The site on KhpA, an RNA-binding protein from the Microgenomates group, posed a problem of mixed chemistry. Its helices presented a largely hydrophobic surface of leucine, isoleucine, valine and aromatic side chains, along with polar and charged groups that would be costly to bury without partners.

The target sequence: MKEFINYLVSLIVDNPQDVEVSERILDEKSIQYIISANEKDIGKIIGKGGKIIQAIRNIVKVLAVKHDKQVRIEVA

The starting design, a 70-residue helical minibinder: SKEAEKRLSKALAKMVKVFVRNALGLPVDVENEEETAEDVFAKIEGMKGMKSKPAQIAVDFAEATRKIAQ

Here is the predicted structure of the unmutated complex.
């Protein structure tokens, strides 16, 4: 999942080499992913009205249900 | 169950369409909630011939998402 989030974010930013996704296991079923990127790209990741980051969260959450996981997605 | 799997497939289809429309600016019909993920992946693959950067990104995204969904 971490690699997928990195790939997805890397597709929409100007500096894909600066994209980092960290994974923090909260418990047996809960994982937190923290996205960091070039500060000039943070606005692209969030998008107008937060629409881009929310779309990313929704895609990842749907995929996580298939694997019986709960996920949290944050932008650093 | 098969019913739950179909609901997840439709949810994924909608989320993929919303991403393609909002992040990549491509014209997709988000209102059709009956499409499955495979229907949407097939439509996005048809954009391969558009030769634009947003369309190329959409195709790559659909392929990666399909792999994760399996």
């Amino acid at each position: 999942m971490k690699e997928f989030i990195n790939y997805l974010v890397s597709l929409i930013v100007d500096n894909p080499q600066d994209v980092e996704v960290s994974e923090r296991i909260l418990d047996e079923k809960s994982i937190q992913y923290i996205i960091s990127a070039n500060e000039k790209d943070i606005g692209k990741i969030i998008g107008k009205g937060g629409k881009i980051i929310q779309a990313i969260r929704n895609i990842v959450k749907v995929l996580a249900v298939k694997h019986d996981k709960q996920v949290r997605i944050e932008v650093a | 169950s098969k019913e739950a799997e179909k609901r997840l497939s439709k949810a994924l289809a909608k989320m993929v369409k919303v991403f393609v429309r909002n992040a990549l600016g491509l014209p997709v019909d988000v209102e059709n909630e009956e499409e499955t993920a495979e229907d949407v992946f097939a439509k996005i693959e048809g954009m391969k011939g558009m030769k634009s950067k947003p369309a190329q990104i959409a195709v790559d995204f659909a392929e990666a998402t399909r792999k994760i969904a399996q």

All structures were computer models, and every effect on binding was predicted from them rather than measured.

The first candidate combined A23V in binder helix 1 with D60K in helix 3. The starting design could not be placed reliably on the target, so neither old residue had contacts to assign. Predicted engagement of the target intensified. Val23 rested against target Ile52, and Lys60 against target Leu11. Both swaps offered more hydrocarbon to nonpolar partners, which may explain the gain, though their shares could not be separated. Both were carried forward.

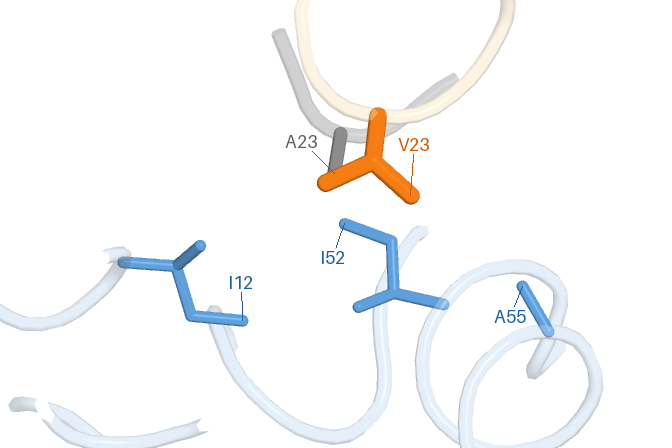
The A23V swap near target Ile12, Ile52 and Ala55, with the old side chain in gray, the new one in orange and target residues in blue. In every panel, a dashed line is a polar contact in that particular model; the text goes by what most predictions agree on, which may be fewer bonds.

Next came L12Y and I57Y. Binder Leu12 had touched target Val62 and Leu63, while Ile57 had met target Leu11. Predicted affinity was sharply reduced, and the model no longer settled on a binding mode. One or both tyrosines were probably too bulky or too polar for these aliphatic contacts.

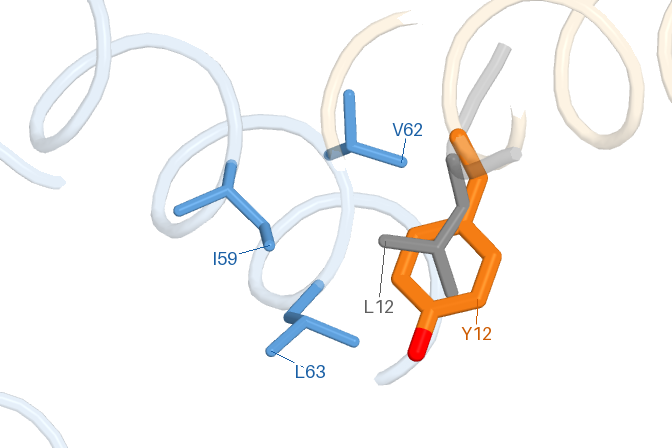
L12Y beside target Ile59, Val62 and Leu63.

A64L and T65M changed neighbours in helix 3, where Ala64 had lain against target Phe4 and Tyr7, and Thr65 against the same Phe4. Carrying both, the binder formed a modelled interaction far weaker than that of the running best. No dependable arrangement emerged, suggesting that the target's rings left too little room for at least one of the longer side chains.

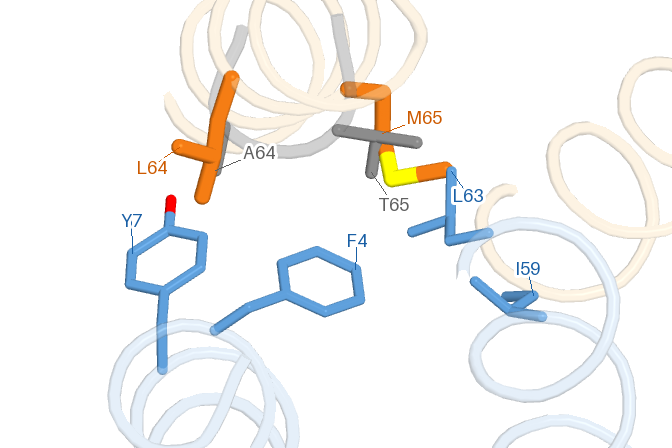
T65M and A64L with target Phe4, Tyr7, Ile59 and Leu63.

F61Y added a hydroxyl to a helix 3 ring that had contacted target Leu8 and Ile59. Computed engagement waned steeply, and the binder's placement became uncertain. The likely cause was extra length and polarity in a confined hydrophobic space.

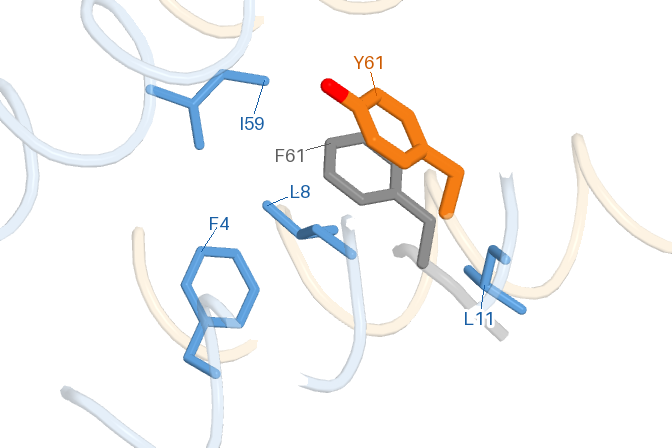
F61Y among target Phe4, Leu8, Leu11 and Ile59.

M15Q replaced a helix 1 methionine that had leaned on target Asn58 and Ile59. Predicted affinity improved greatly, and the swap was kept. Gln15 retained both contacts and formed a hydrogen bond to Asn58. That bond was not necessarily the cause, since removing a long hydrophobic side chain from beside a polar amide could itself have helped.

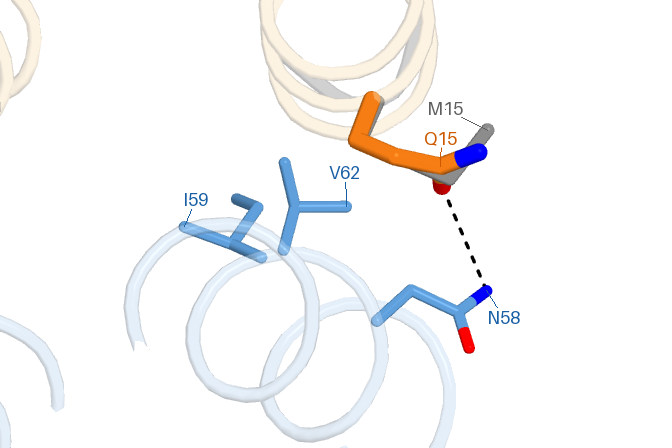
M15Q next to target Asn58, Ile59 and Val62.

A4R and I68A altered opposite ends of the binder chain. Ala4 had lacked a steady partner, whereas Ile68 had touched target Met1, Phe4 and Leu63. With these swaps, the binder was predicted to hold the target more strongly than the running best did, and both were retained. Arg4 made a salt bridge with target Asp68 and a hydrogen bond to the backbone of target Val65. Binder Ala68 still met target Phe4, and binder Ala11 gained contact with target Val62. Either the charge pairing or an easier fit at the end of helix 3 could have been responsible.

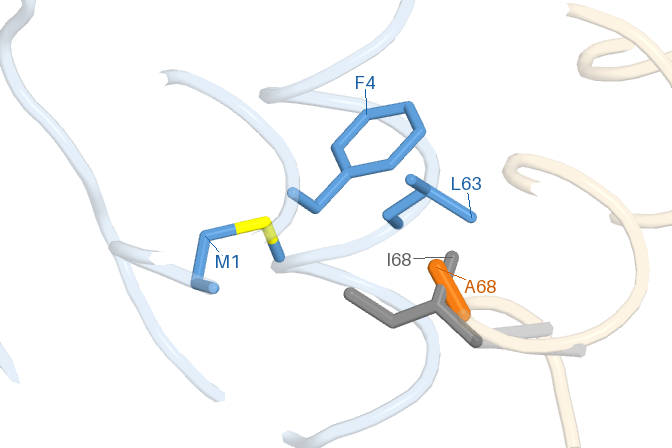
I68A alongside target Met1, Phe4 and Leu63.

F61V removed the binder ring that had sat against target Leu8 and Ile59. Modelled engagement intensified, making this candidate the running best. Val61 touched only target Leu8, but binder Phe19 now reached target Ala55, and binder Lys60 reached target Tyr7. The smaller residue apparently let its neighbours settle closer, consistent with the order at this position: valine, then phenylalanine, then tyrosine.

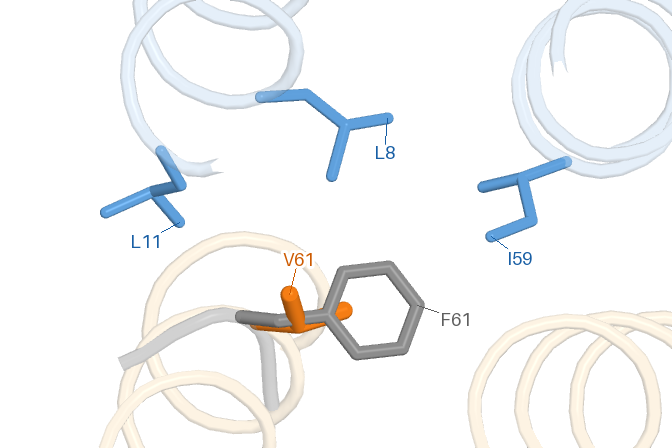
F61V with target Leu8, Leu11 and Ile59.

G46K and M47Y lay in binder helix 2, where neither original residue had any lasting contact with the target. Predicted affinity was essentially unchanged. The replacements found no partners either, presumably because they sat outside the interface, and they were not kept.

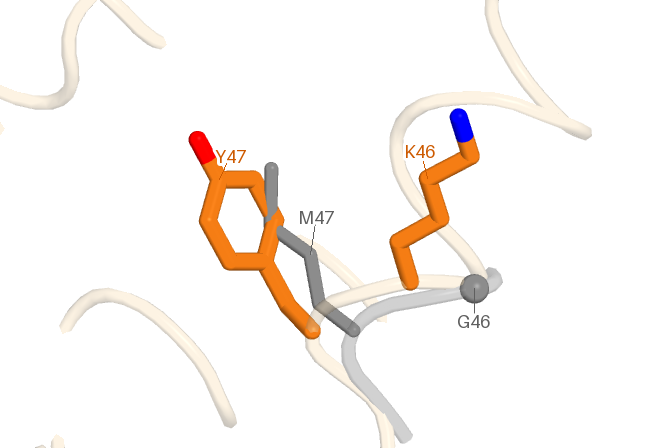
G46K and M47Y, with no target residue near enough to draw.

Another candidate paired G46K with A69W. Gly46 had been clear of the target, and Ala69, in helix 3, had touched target Lys66. The computed interaction roughly matched that of the running best, which stayed in place. Lys46 remained unpartnered, while Trp69 lay against target Leu63 and Lys66 and made a backbone hydrogen bond to the latter. The contacts did not explain why these additions brought no gain.

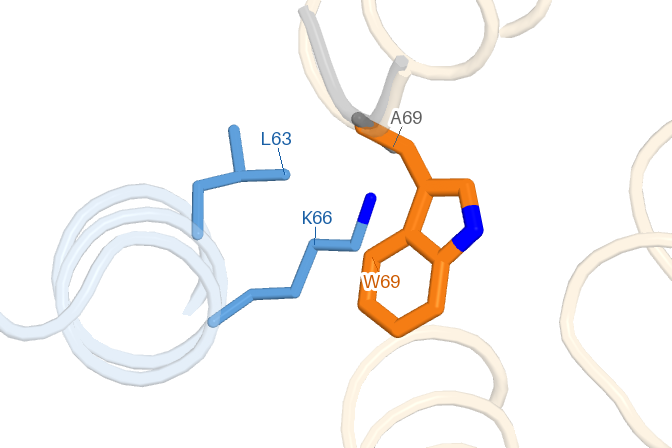
A69W beside target Leu63 and Lys66.

F19W and V61F enlarged a residue on each of helices 1 and 3. Phe19 had contacted target Leu8, Ala55 and Ile59, and Val61 had shared that leucine. Predicted engagement fell markedly. Trp19 exchanged target Leu8 for Ile12, Phe61 regained target Ile59, and binder Ala69 lost target Lys66. Crowding between the two rings may have shifted the binder. Phe61 had already ranked below valine, so the tryptophan's own cost was uncertain.

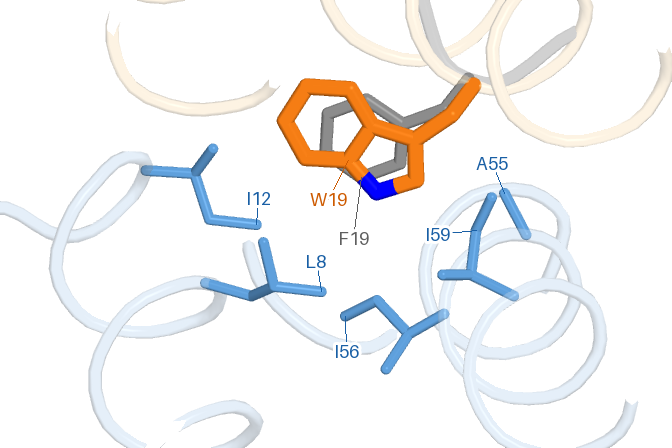
F19W among target Leu8, Ile12, Ala55, Ile56 and Ile59.

Q15A shortened the glutamine that had hydrogen-bonded to target Asn58 and touched both it and Ile59. Expected affinity stayed about level, and the running best kept Gln15. Ala15 met both residues without the bond, while binder Val16, Phe19 and Val23 gained target Ile59, Ile56 and Ile12, respectively. The hydrogen bond therefore seemed dispensable, or else closer packing made up for it.

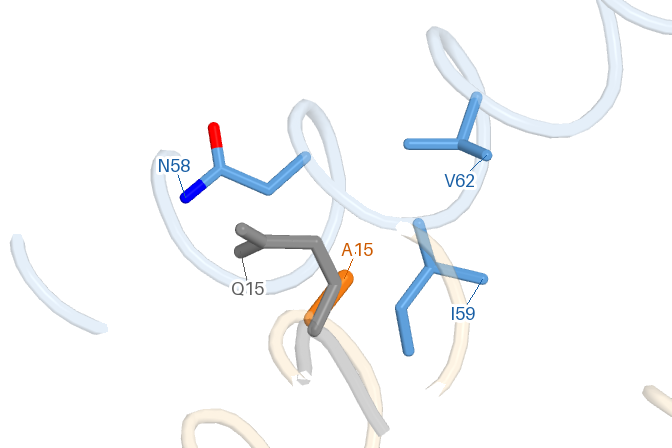
Q15A near target Asn58, Ile59 and Val62.

F19M came with K60T. Phe19 had nestled against target Leu8, Ala55 and Ile59, and Lys60 had run along target Tyr7 and Leu11. Carrying the pair, the binder formed a much weaker predicted interaction than the running best. Both replacements kept the same partners, so the contacts alone gave no explanation. A flexible methionine may have filled the ring's space poorly, or threonine may have covered less surface than lysine.

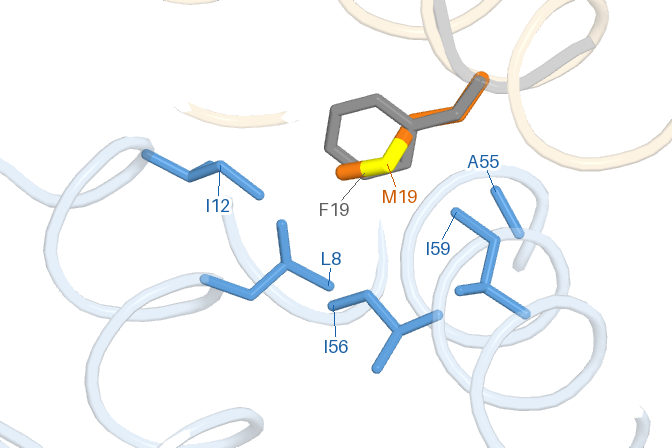
F19M with target Leu8, Ile12, Ala55, Ile56 and Ile59.

L12I and Q15F sat a turn apart in helix 1. Leu12 had met target Val62 and Leu63, and Gln15 had met target Asn58 and Ile59. Computed engagement waned. Binder Ile12 kept the leucine's partners, while Phe15 lost the hydrogen bond and spread onto target Val62, which binder Ala11 no longer touched. A large hydrophobe at position 15 may again have been unfavorable, though the changed branching at position 12 could also have contributed.

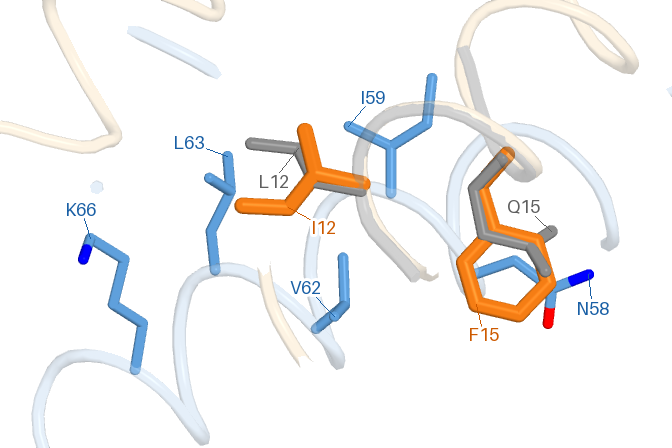
Q15F and L12I beside target Asn58, Ile59, Val62, Leu63 and Lys66.

L12Y was then tried alone, replacing the leucine that lay against target Val62 and Leu63. Predicted affinity was greatly reduced. Tyr12 reached the same two residues, so the loss probably reflected a poorer fit of its broad, hydroxyl-bearing ring. This swap might have sufficed to sink the earlier double tyrosine candidate, leaving the effect of I57Y unresolved.

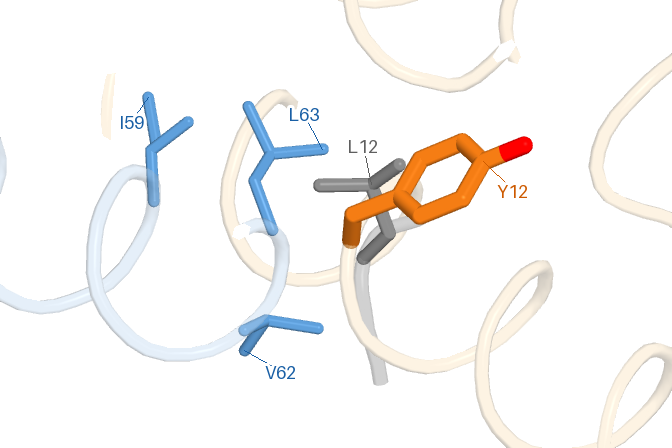
L12Y near target Ile59, Val62 and Leu63.

Q15E put an acid in place of the binder amide next to target Asn58 and Ile59. The modelled interaction was about as strong as that of the running best, and the swap was not adopted. Glu15 preserved both contacts and the hydrogen bond to Asn58, suggesting that this position tolerated a negative charge.

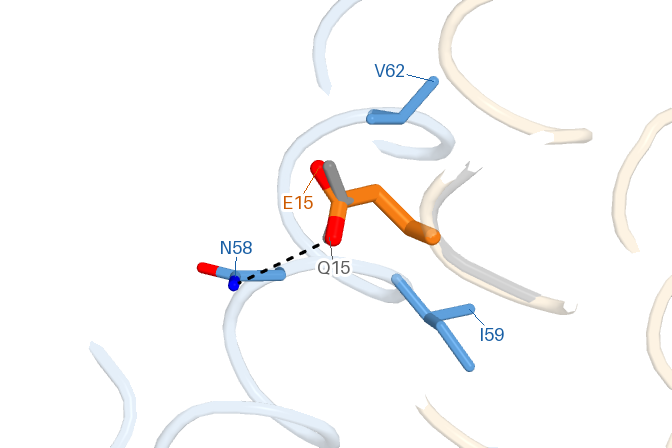
Q15E alongside target Asn58, Ile59 and Val62.

N22D changed a helix 1 asparagine that had only grazed target Lys51. Predicted engagement persisted almost unchanged, so Asn22 stayed. Asp22 rested against the lysine and formed a salt bridge with it, but the cost of drawing both charges away from water may have cancelled the benefit.

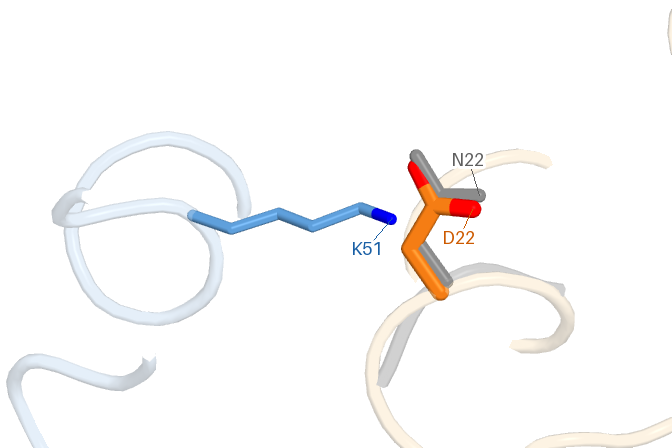
N22D next to target Lys51.

E45D was combined with A69W. Glu45, in helix 2, had no regular target partner, and Ala69 had touched target Lys66. Computed affinity remained much the same, and neither swap was carried forward. Asp45 stayed out of contact, Trp69 repeated its packing and backbone hydrogen bond, and binder Ala68 gained target Leu63. Extra contact at this end of helix 3 again appeared to add little.

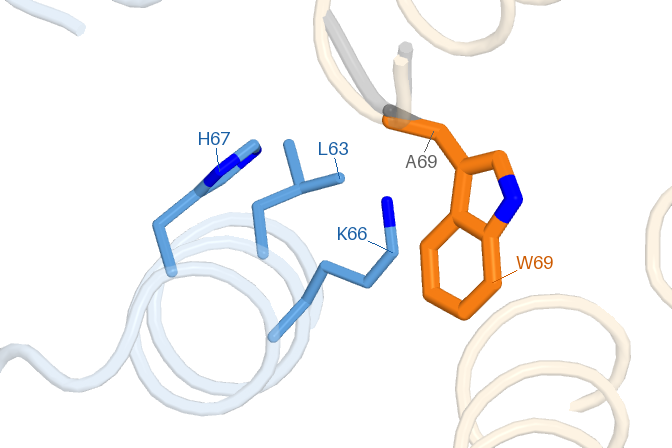
A69W with target Leu63, Lys66 and His67.

N22Y placed a ring where binder Asn22 had brushed target Lys51. Carrying it, the binder was predicted to bind about as well as the running best, which was retained. Tyr22 also made only glancing contact with the lysine, and binder Phe19 lost target Ala55. Position 22 probably lay too near the edge of the interface to matter much.

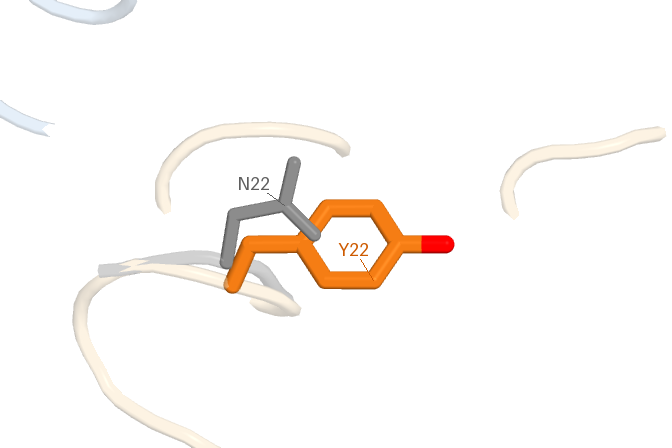
N22Y, with no target residue close enough to show.

The best design overall was the candidate produced by F61V, which also carried A4R, M15Q, A23V, D60K and I68A. Its interface was modelled with confidence, and its predicted binding was far better than that of the starting design.

Its sequence: SKEREKRLSKALAKQVKVFVRNVLGLPVDVENEEETAEDVFAKIEGMKGMKSKPAQIAVKVAEATRKAAQ

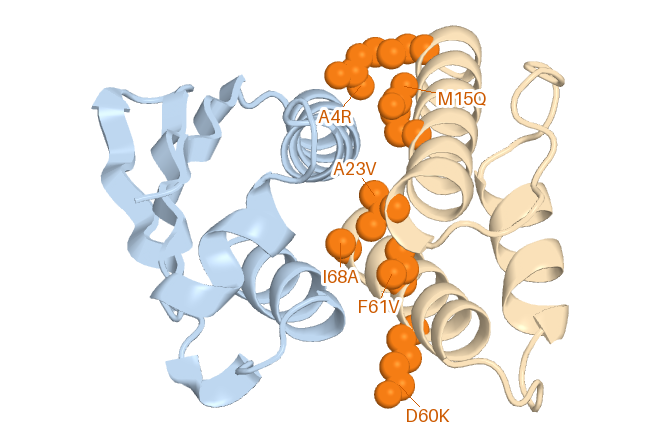
The whole final complex, with the target in pale blue, the binder in pale orange and side chains that differ from the start as orange spheres.

The predictions favored a closely fitted hydrophobic face built from binder helices 1 and 3. In helix 1, that meant leucine at position 12 against target Val62 and Leu63, phenylalanine at 19 against target Leu8, Ala55 and Ile59, and valine at 23 against target Ile52. Binder Leu8 and Ala11 added cover over target Val62, Val65 and Lys66. In helix 3, Ile57 and the long chain of Lys60 met target Leu11, compact Val61 met target Leu8, and the small Ala64, Thr65 and Ala68 accommodated target Phe4.

Near the target's polar groups, the favored design had Arg4 facing target Asp68, and position 15 did best with a small or polar residue beside target Asn58. The swaps tried at binder positions 22, 45 to 47 and 69 made little difference. The predictions argued most directly against tyrosine at 12, aromatic rings at 61 and methionine at 15. On the weaker evidence of paired swaps, they also discouraged phenylalanine at 15, replacing Phe19, shortening Lys60 and enlarging positions 64 and 65. Overall, they favored side chains sized to the available space over those that simply reached more of the target.